# Fitting a nanobody to a Lachnospiraceae toxin

How does a binder grip a surface that mixes greasy side chains, charges and exposed backbone? This site on a Lachnospiraceae toxin poses that problem across a charged helix, hydrophobic strand residues, a proline-rich loop and the N-terminus.

The target, possibly one domain of the toxin: MDIKLSKAEVSRFLAEMNRILEDENFNIDTNFRLIKSTKEEIEYSTPFTLIDLDFDIFDVVNELKSLEVNHYSEAKLDEDDPNPPILLVFSKIIGGKEIYIKIKCRDINNIGQVICVSFHYAKWNMQYPYK

The starting nanobody: QVQLVESGGGLVQAGGSLRLSCAASGSIDDIVLYGWYRQAPGKERELVAAIRVEDGSTYYADSVKGRFTISRDNAKNTVYLQMNSLKPEDTAVYYCAAYSLIPNGVYWGQGTQVTVSS

Numbering runs sequentially along each chain, not by an antibody scheme, and all mutations are in the binder. Every structure and outcome here is computed, not measured.

## Design 1: CDR3

Q: After p.Val106Trp, does predicted binding go down?

A: Yes, sharply. Val106 rests against target Asn83 and Pro84, but with tryptophan no reliable complex emerges. The indole is probably too bulky beside this loop.

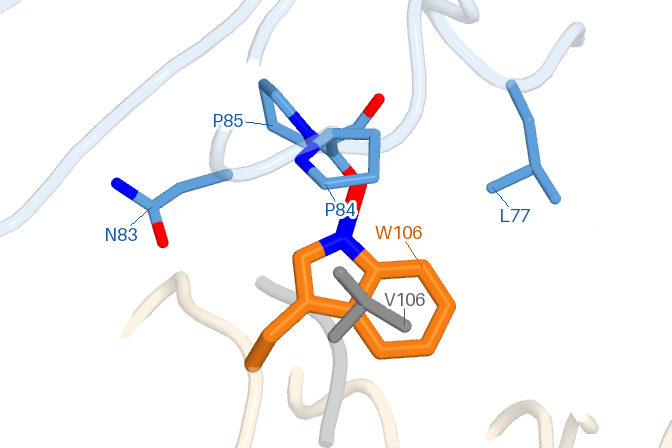
p.Val106Trp near target Asn83 and Pro84, with the old side chain gray, the new one orange and target residues blue. Throughout, dashed lines are the polar contacts of just the one model drawn; the text counts only contacts that most of the models share.

## Design 2: CDR3

Q: Suppose someone swaps in p.Pro103Gln. Is that an upgrade?

A: No, a large predicted downgrade. Pro103 lies against target Arg106 and Asp107, while the glutamine version finds no convincing placement. Proline's ring may hold CDR3 in shape.

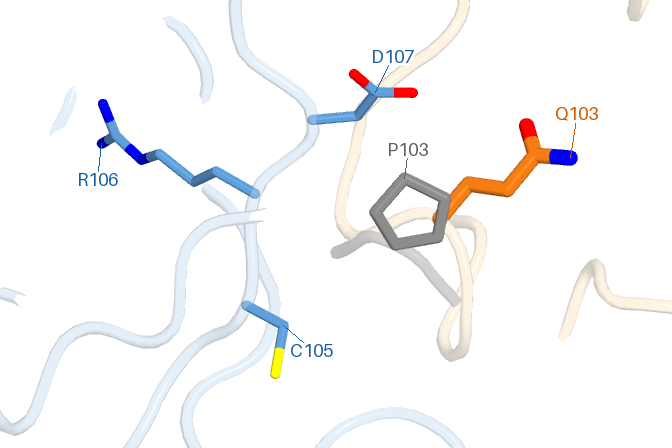
p.Pro103Gln beside target Cys105, Arg106 and Asp107.

## Design 3: CDR2

Q: Is this binder improved by p.Tyr59Trp?

A: It appears so: predicted binding rises, making this the running best. Both rings touch target Met1. Tryptophan may cover the methionine more fully, though its contact partner is unchanged.

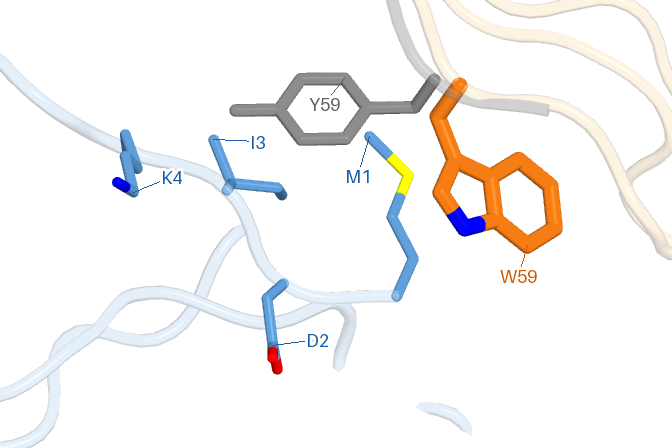
p.Tyr59Trp beside target Met1 through Lys4.

## Design 4: CDR1 and CDR3

Q: Does predicted binding fall after p.Leu33Ser + p.Asn104Tyr?

A: Yes, steeply. Leu33 touches target Met1 and Ile86, while Asn104 hydrogen-bonds to the backbone of target Ile86 and Cys105. The mutant has no dependable docking position. Lost hydrophobic surface, added bulk or both could be responsible.

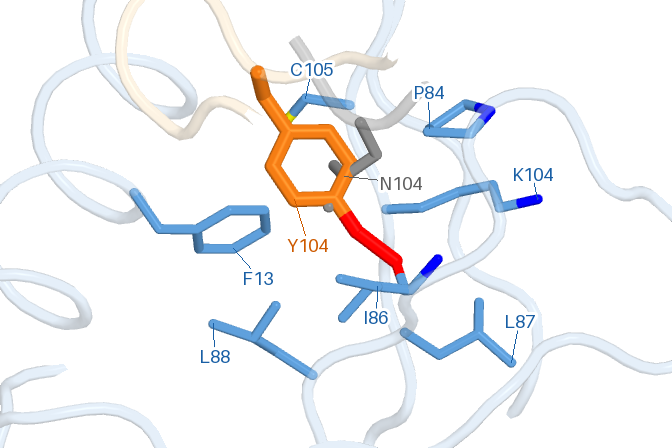
p.Asn104Tyr near target Ile86, Lys104 and Cys105.

## Design 5: CDR2 and CDR3

Q: Would p.Asp55Val + p.Gly105Glu be an upgrade?

A: Yes, a large predicted one, and both mutations join the running best. Position 55 has no lasting target contact either way, and position 105 only grazes target Pro85.

Elsewhere, binder Leu33 reaches target Leu77, and binder Arg52 touches target Ile3 and hydrogen-bonds to its backbone, while other contacts disappear. The benefit may be indirect, and neither mutation can be credited alone.

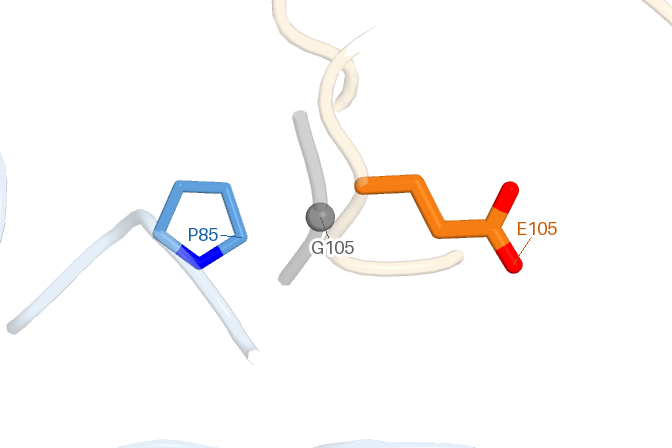
p.Gly105Glu beside target Pro85.

## Design 6: CDR3

Q: Is the binder improved by p.Val106Pro?

A: It appears not; predicted binding worsens greatly. Valine now sits against target Pro85, whereas proline meets Asn83, and binder Tyr99 also loses target Pro85. Proline's constrained backbone may distort this end of CDR3.

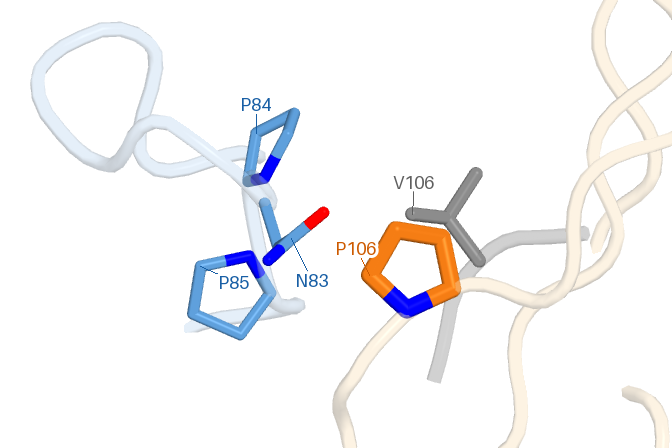
p.Val106Pro beside target Asn83, Pro84 and Pro85.

## Design 7: CDR1

Q: After p.Asp30Arg, does predicted binding go down?

A: No, it stays about level, and the running best stands. Aspartate only brushes target Arg12, and arginine makes no persistent contact. This position seems too peripheral for its charge to matter much.

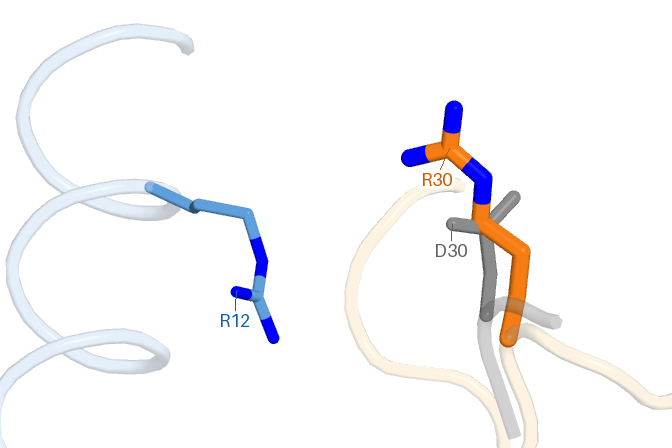
p.Asp30Arg near target Arg12.

## Design 8: CDR1 and CDR3

Q: Suppose someone combines p.Asp30Arg + p.Val106Pro. Is that an upgrade?

A: No, a severe predicted downgrade. Arg30 forms a salt bridge with target Glu16 but sits against the like-charged Arg12. Pro106 gives up target Pro85 and only skims Asn83 and Pro84. Given designs 6 and 7, proline is the likely cause.

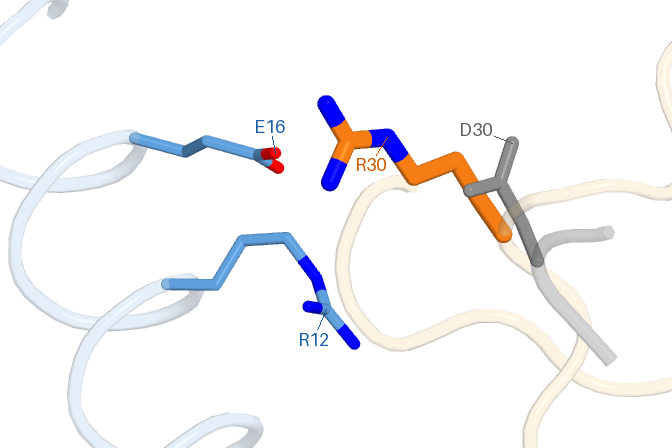
p.Asp30Arg near target Arg12 and Glu16.

## Design 9: CDR3

Q: Is the binder improved by p.Val106Ile?

A: It appears not; predicted binding worsens. Both side chains meet target Pro85, so the contacts do not explain the loss. Alongside tryptophan and proline, this suggests a spot particular about size and shape.

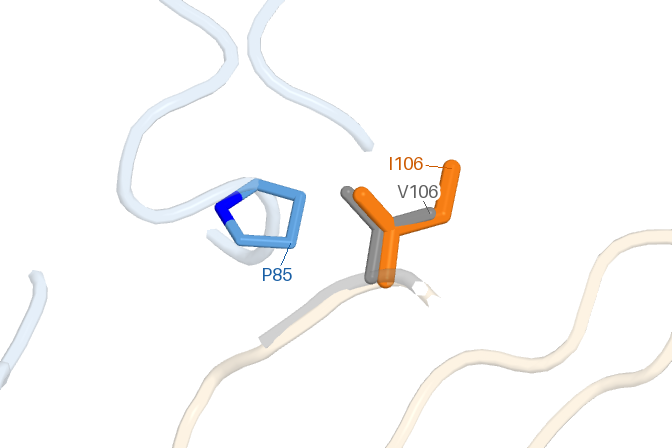
p.Val106Ile beside target Pro85.

## Design 10: CDR2

Q: Does predicted binding drop after p.Trp59Tyr?

A: No, it holds roughly steady, and Trp59 stays. Either ring covers target Met1, although binder Glu54 loses its hydrogen bond to target Ser6. Tryptophan's earlier advantage may depend on the surrounding sequence.

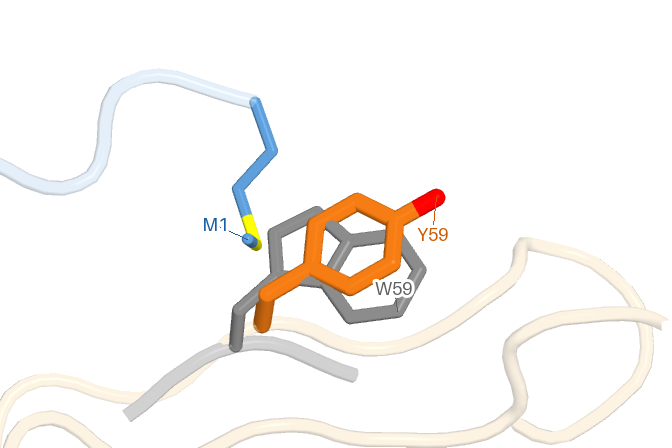
p.Trp59Tyr beside target Met1.

## Design 11: CDR3

Q: Would p.Ile102Phe + p.Asn104Pro be an upgrade?

A: No, a major predicted downgrade. Phe102 keeps isoleucine's contacts with target Arg12 and Glu16 and adds Phe13. Pro104 touches target Cys105 and Arg106 but loses asparagine's hydrogen bonds to the target backbone. Proline cannot donate such bonds, which may matter, though this pairing cannot separate the mutations.

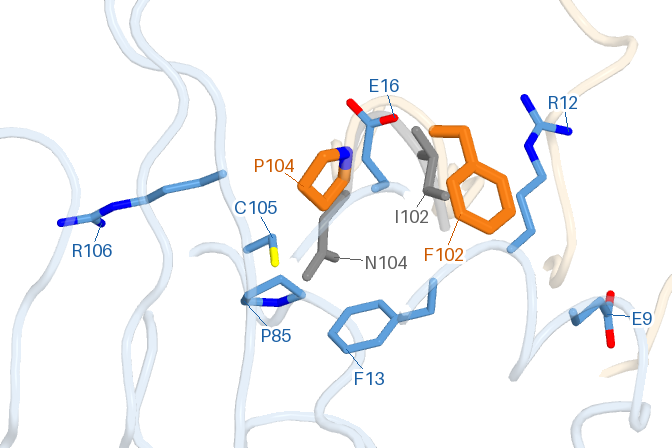
p.Ile102Phe + p.Asn104Pro near target Arg12, Phe13, Glu16, Cys105 and Arg106.

## Design 12: CDR3

Q: Is the binder improved by p.Asn104Arg?

A: It appears not; predicted binding is far worse. The binder shifts, and arginine trades asparagine's backbone bonds for salt bridges with target Glu16 and Asp107, close to the like-charged Arg19. The long side chain probably cannot fit where asparagine sits.

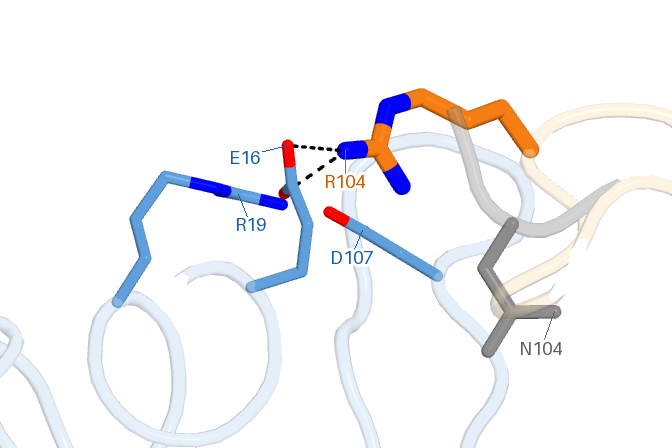
p.Asn104Arg near target Glu16, Arg19 and Asp107, with the old binder overlaid on the new pose.

## Design 13: CDR1

Q: After p.Asp30Ser + p.Leu33Gln, does predicted binding go down?

A: Yes, it does. Ser30 loses a faint contact with target Arg12. Leu33 nestles against target Met1, Ile3 and Leu77, whereas glutamine only grazes the first two. Since position 30 tolerates arginine, a polar amide in this greasy patch is the likelier, though unproven, cause.

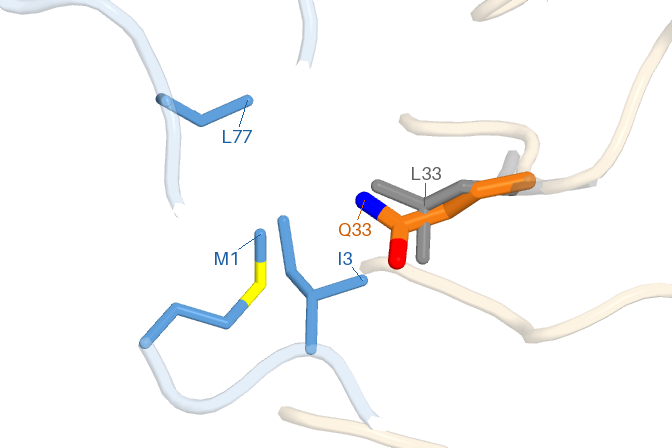
p.Leu33Gln beside target Met1, Ile3 and Leu77.

## Design 14: CDR3

Q: Suppose someone swaps in p.Leu101Tyr. Is that an upgrade?

A: No, a large predicted downgrade. Leucine fits among target Leu5, Glu9, Phe13 and Ile86, while tyrosine keeps only Glu9 and Phe13. A flat, hydroxyl-tipped ring seems ill suited to this largely hydrophobic pocket.

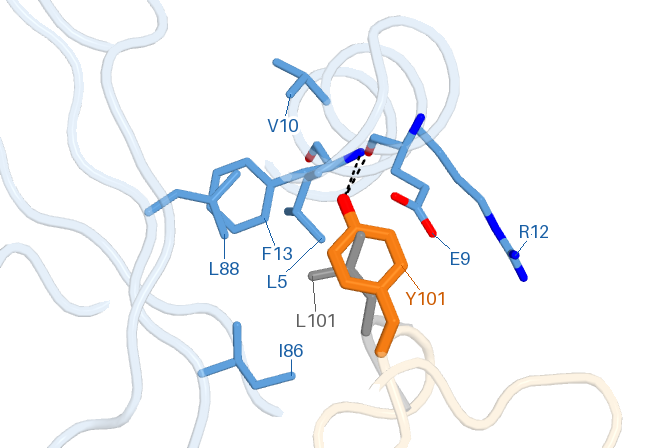
p.Leu101Tyr among target Leu5, Glu9, Phe13 and Ile86.

## Design 15: CDR2 and CDR3

Q: Is the binder improved by p.Glu54Gly + p.Asn104Ala?

A: It appears not; the prediction hardly changes, and neither mutation is kept. Gly54 gives up a hydrogen bond to target Ser6 but removes a negative charge near target Glu9. Ala104 lacks asparagine's amide, yet its backbone hydrogen-bonds to that of target Cys105.

The effects may cancel, or compactness and an available backbone may matter more at 104 than the amide does.

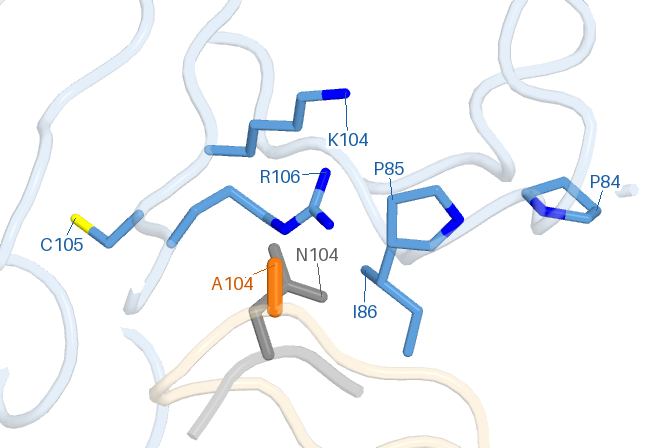
p.Asn104Ala near target Ile86 and Cys105.

## Design 16: CDR3

Q: Does predicted binding fall after p.Tyr99His?

A: No, it goes up instead, giving a new running best. Tyrosine lies against target Leu77, Pro85 and Ile86. Histidine keeps Leu77 and hydrogen-bonds to the backbone of Pro84, while binder Val106 moves onto target Asn83 and Pro84. The smaller polar ring seems better matched to this loop's exposed carbonyl.

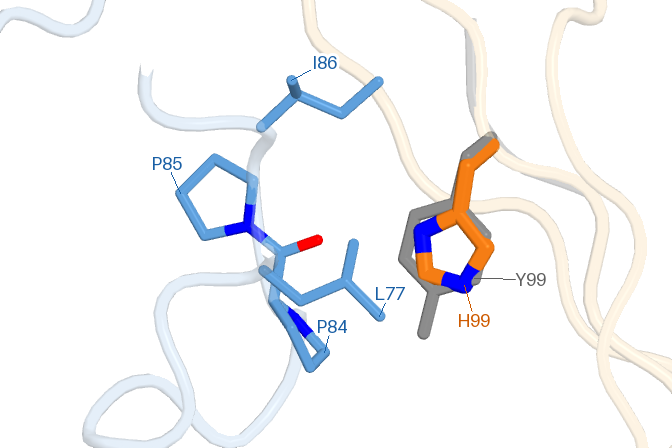
p.Tyr99His beside target Leu77, Pro84, Pro85 and Ile86.

## Design 17: CDR1

Q: Would p.Leu33Ile be an upgrade?

A: No, a predicted downgrade. Isoleucine keeps target Met1 and Ile3 but misses Leu77. Branching nearer the backbone may limit its reach, so hydrophobicity alone seems insufficient.

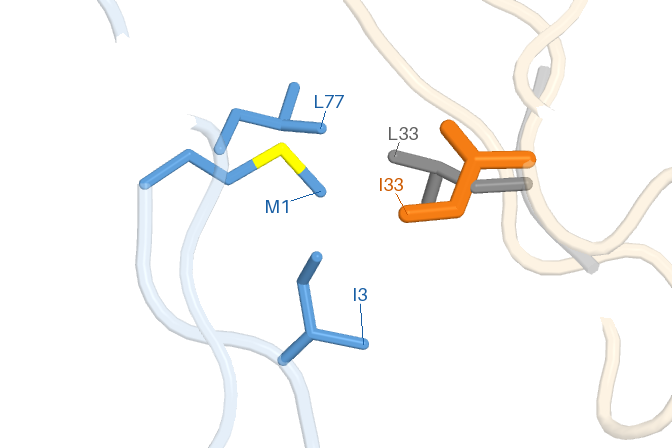
p.Leu33Ile beside target Met1, Ile3 and Leu77.

## Design 18: CDR3

Q: Is the binder improved by p.Ile102Tyr?

A: It appears not; predicted binding worsens. Tyrosine keeps target Arg12 and Glu16, adds Phe13, and hydrogen-bonds to the backbone of Glu9 and Phe13. However, binder Leu101 loses target Glu9. The ring may unsettle its neighbor, offsetting the new contacts.

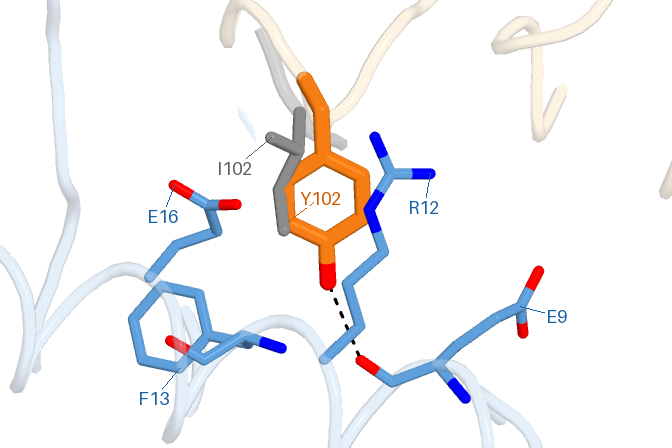
p.Ile102Tyr beside target Glu9, Arg12, Phe13 and Glu16.

## What this target wants

The overall best is design 16, carrying p.Asp55Val + p.Tyr59Trp + p.Tyr99His + p.Gly105Glu. It has a confidently modelled interface and far better predicted binding than the start.

Its sequence: QVQLVESGGGLVQAGGSLRLSCAASGSIDDIVLYGWYRQAPGKERELVAAIRVEVGSTWYADSVKGRFTISRDNAKNTVYLQMNSLKPEDTAVYYCAAHSLIPNEVYWGQGTQVTVSS

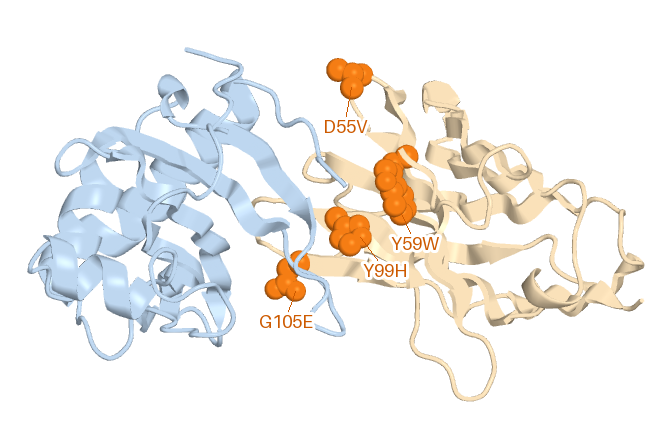
The final complex, with the target pale blue, the binder pale orange and side chains that differ from the start as orange spheres.

The predictions favor closely fitted aliphatic side chains: Leu101 in the pocket by target Leu5, Phe13 and Ile86, Ile102 along the helix, Val106 against the proline-rich loop, and Leu33 across target Met1, Ile3 and Leu77. They also favor an aromatic residue at 59 over target Met1, and proline at 103.

The favored polar contacts mostly address the target's backbone, through His99 and a compact residue at 104, such as asparagine. Binder Arg52, never varied, bonds to the backbone of target Lys4 and pairs with target Glu9. Val55 and Glu105 are favored together, for reasons that remain unclear.

The predictions argue against aromatic rings at 101, 102 and 106, proline or isoleucine at 106, and long side chains at 104. Isoleucine at 33 also fares poorly, and polar residues there and proline at 104 are suspect, though tried only in pairs. New salt bridges do not appear to make up for a poor fit.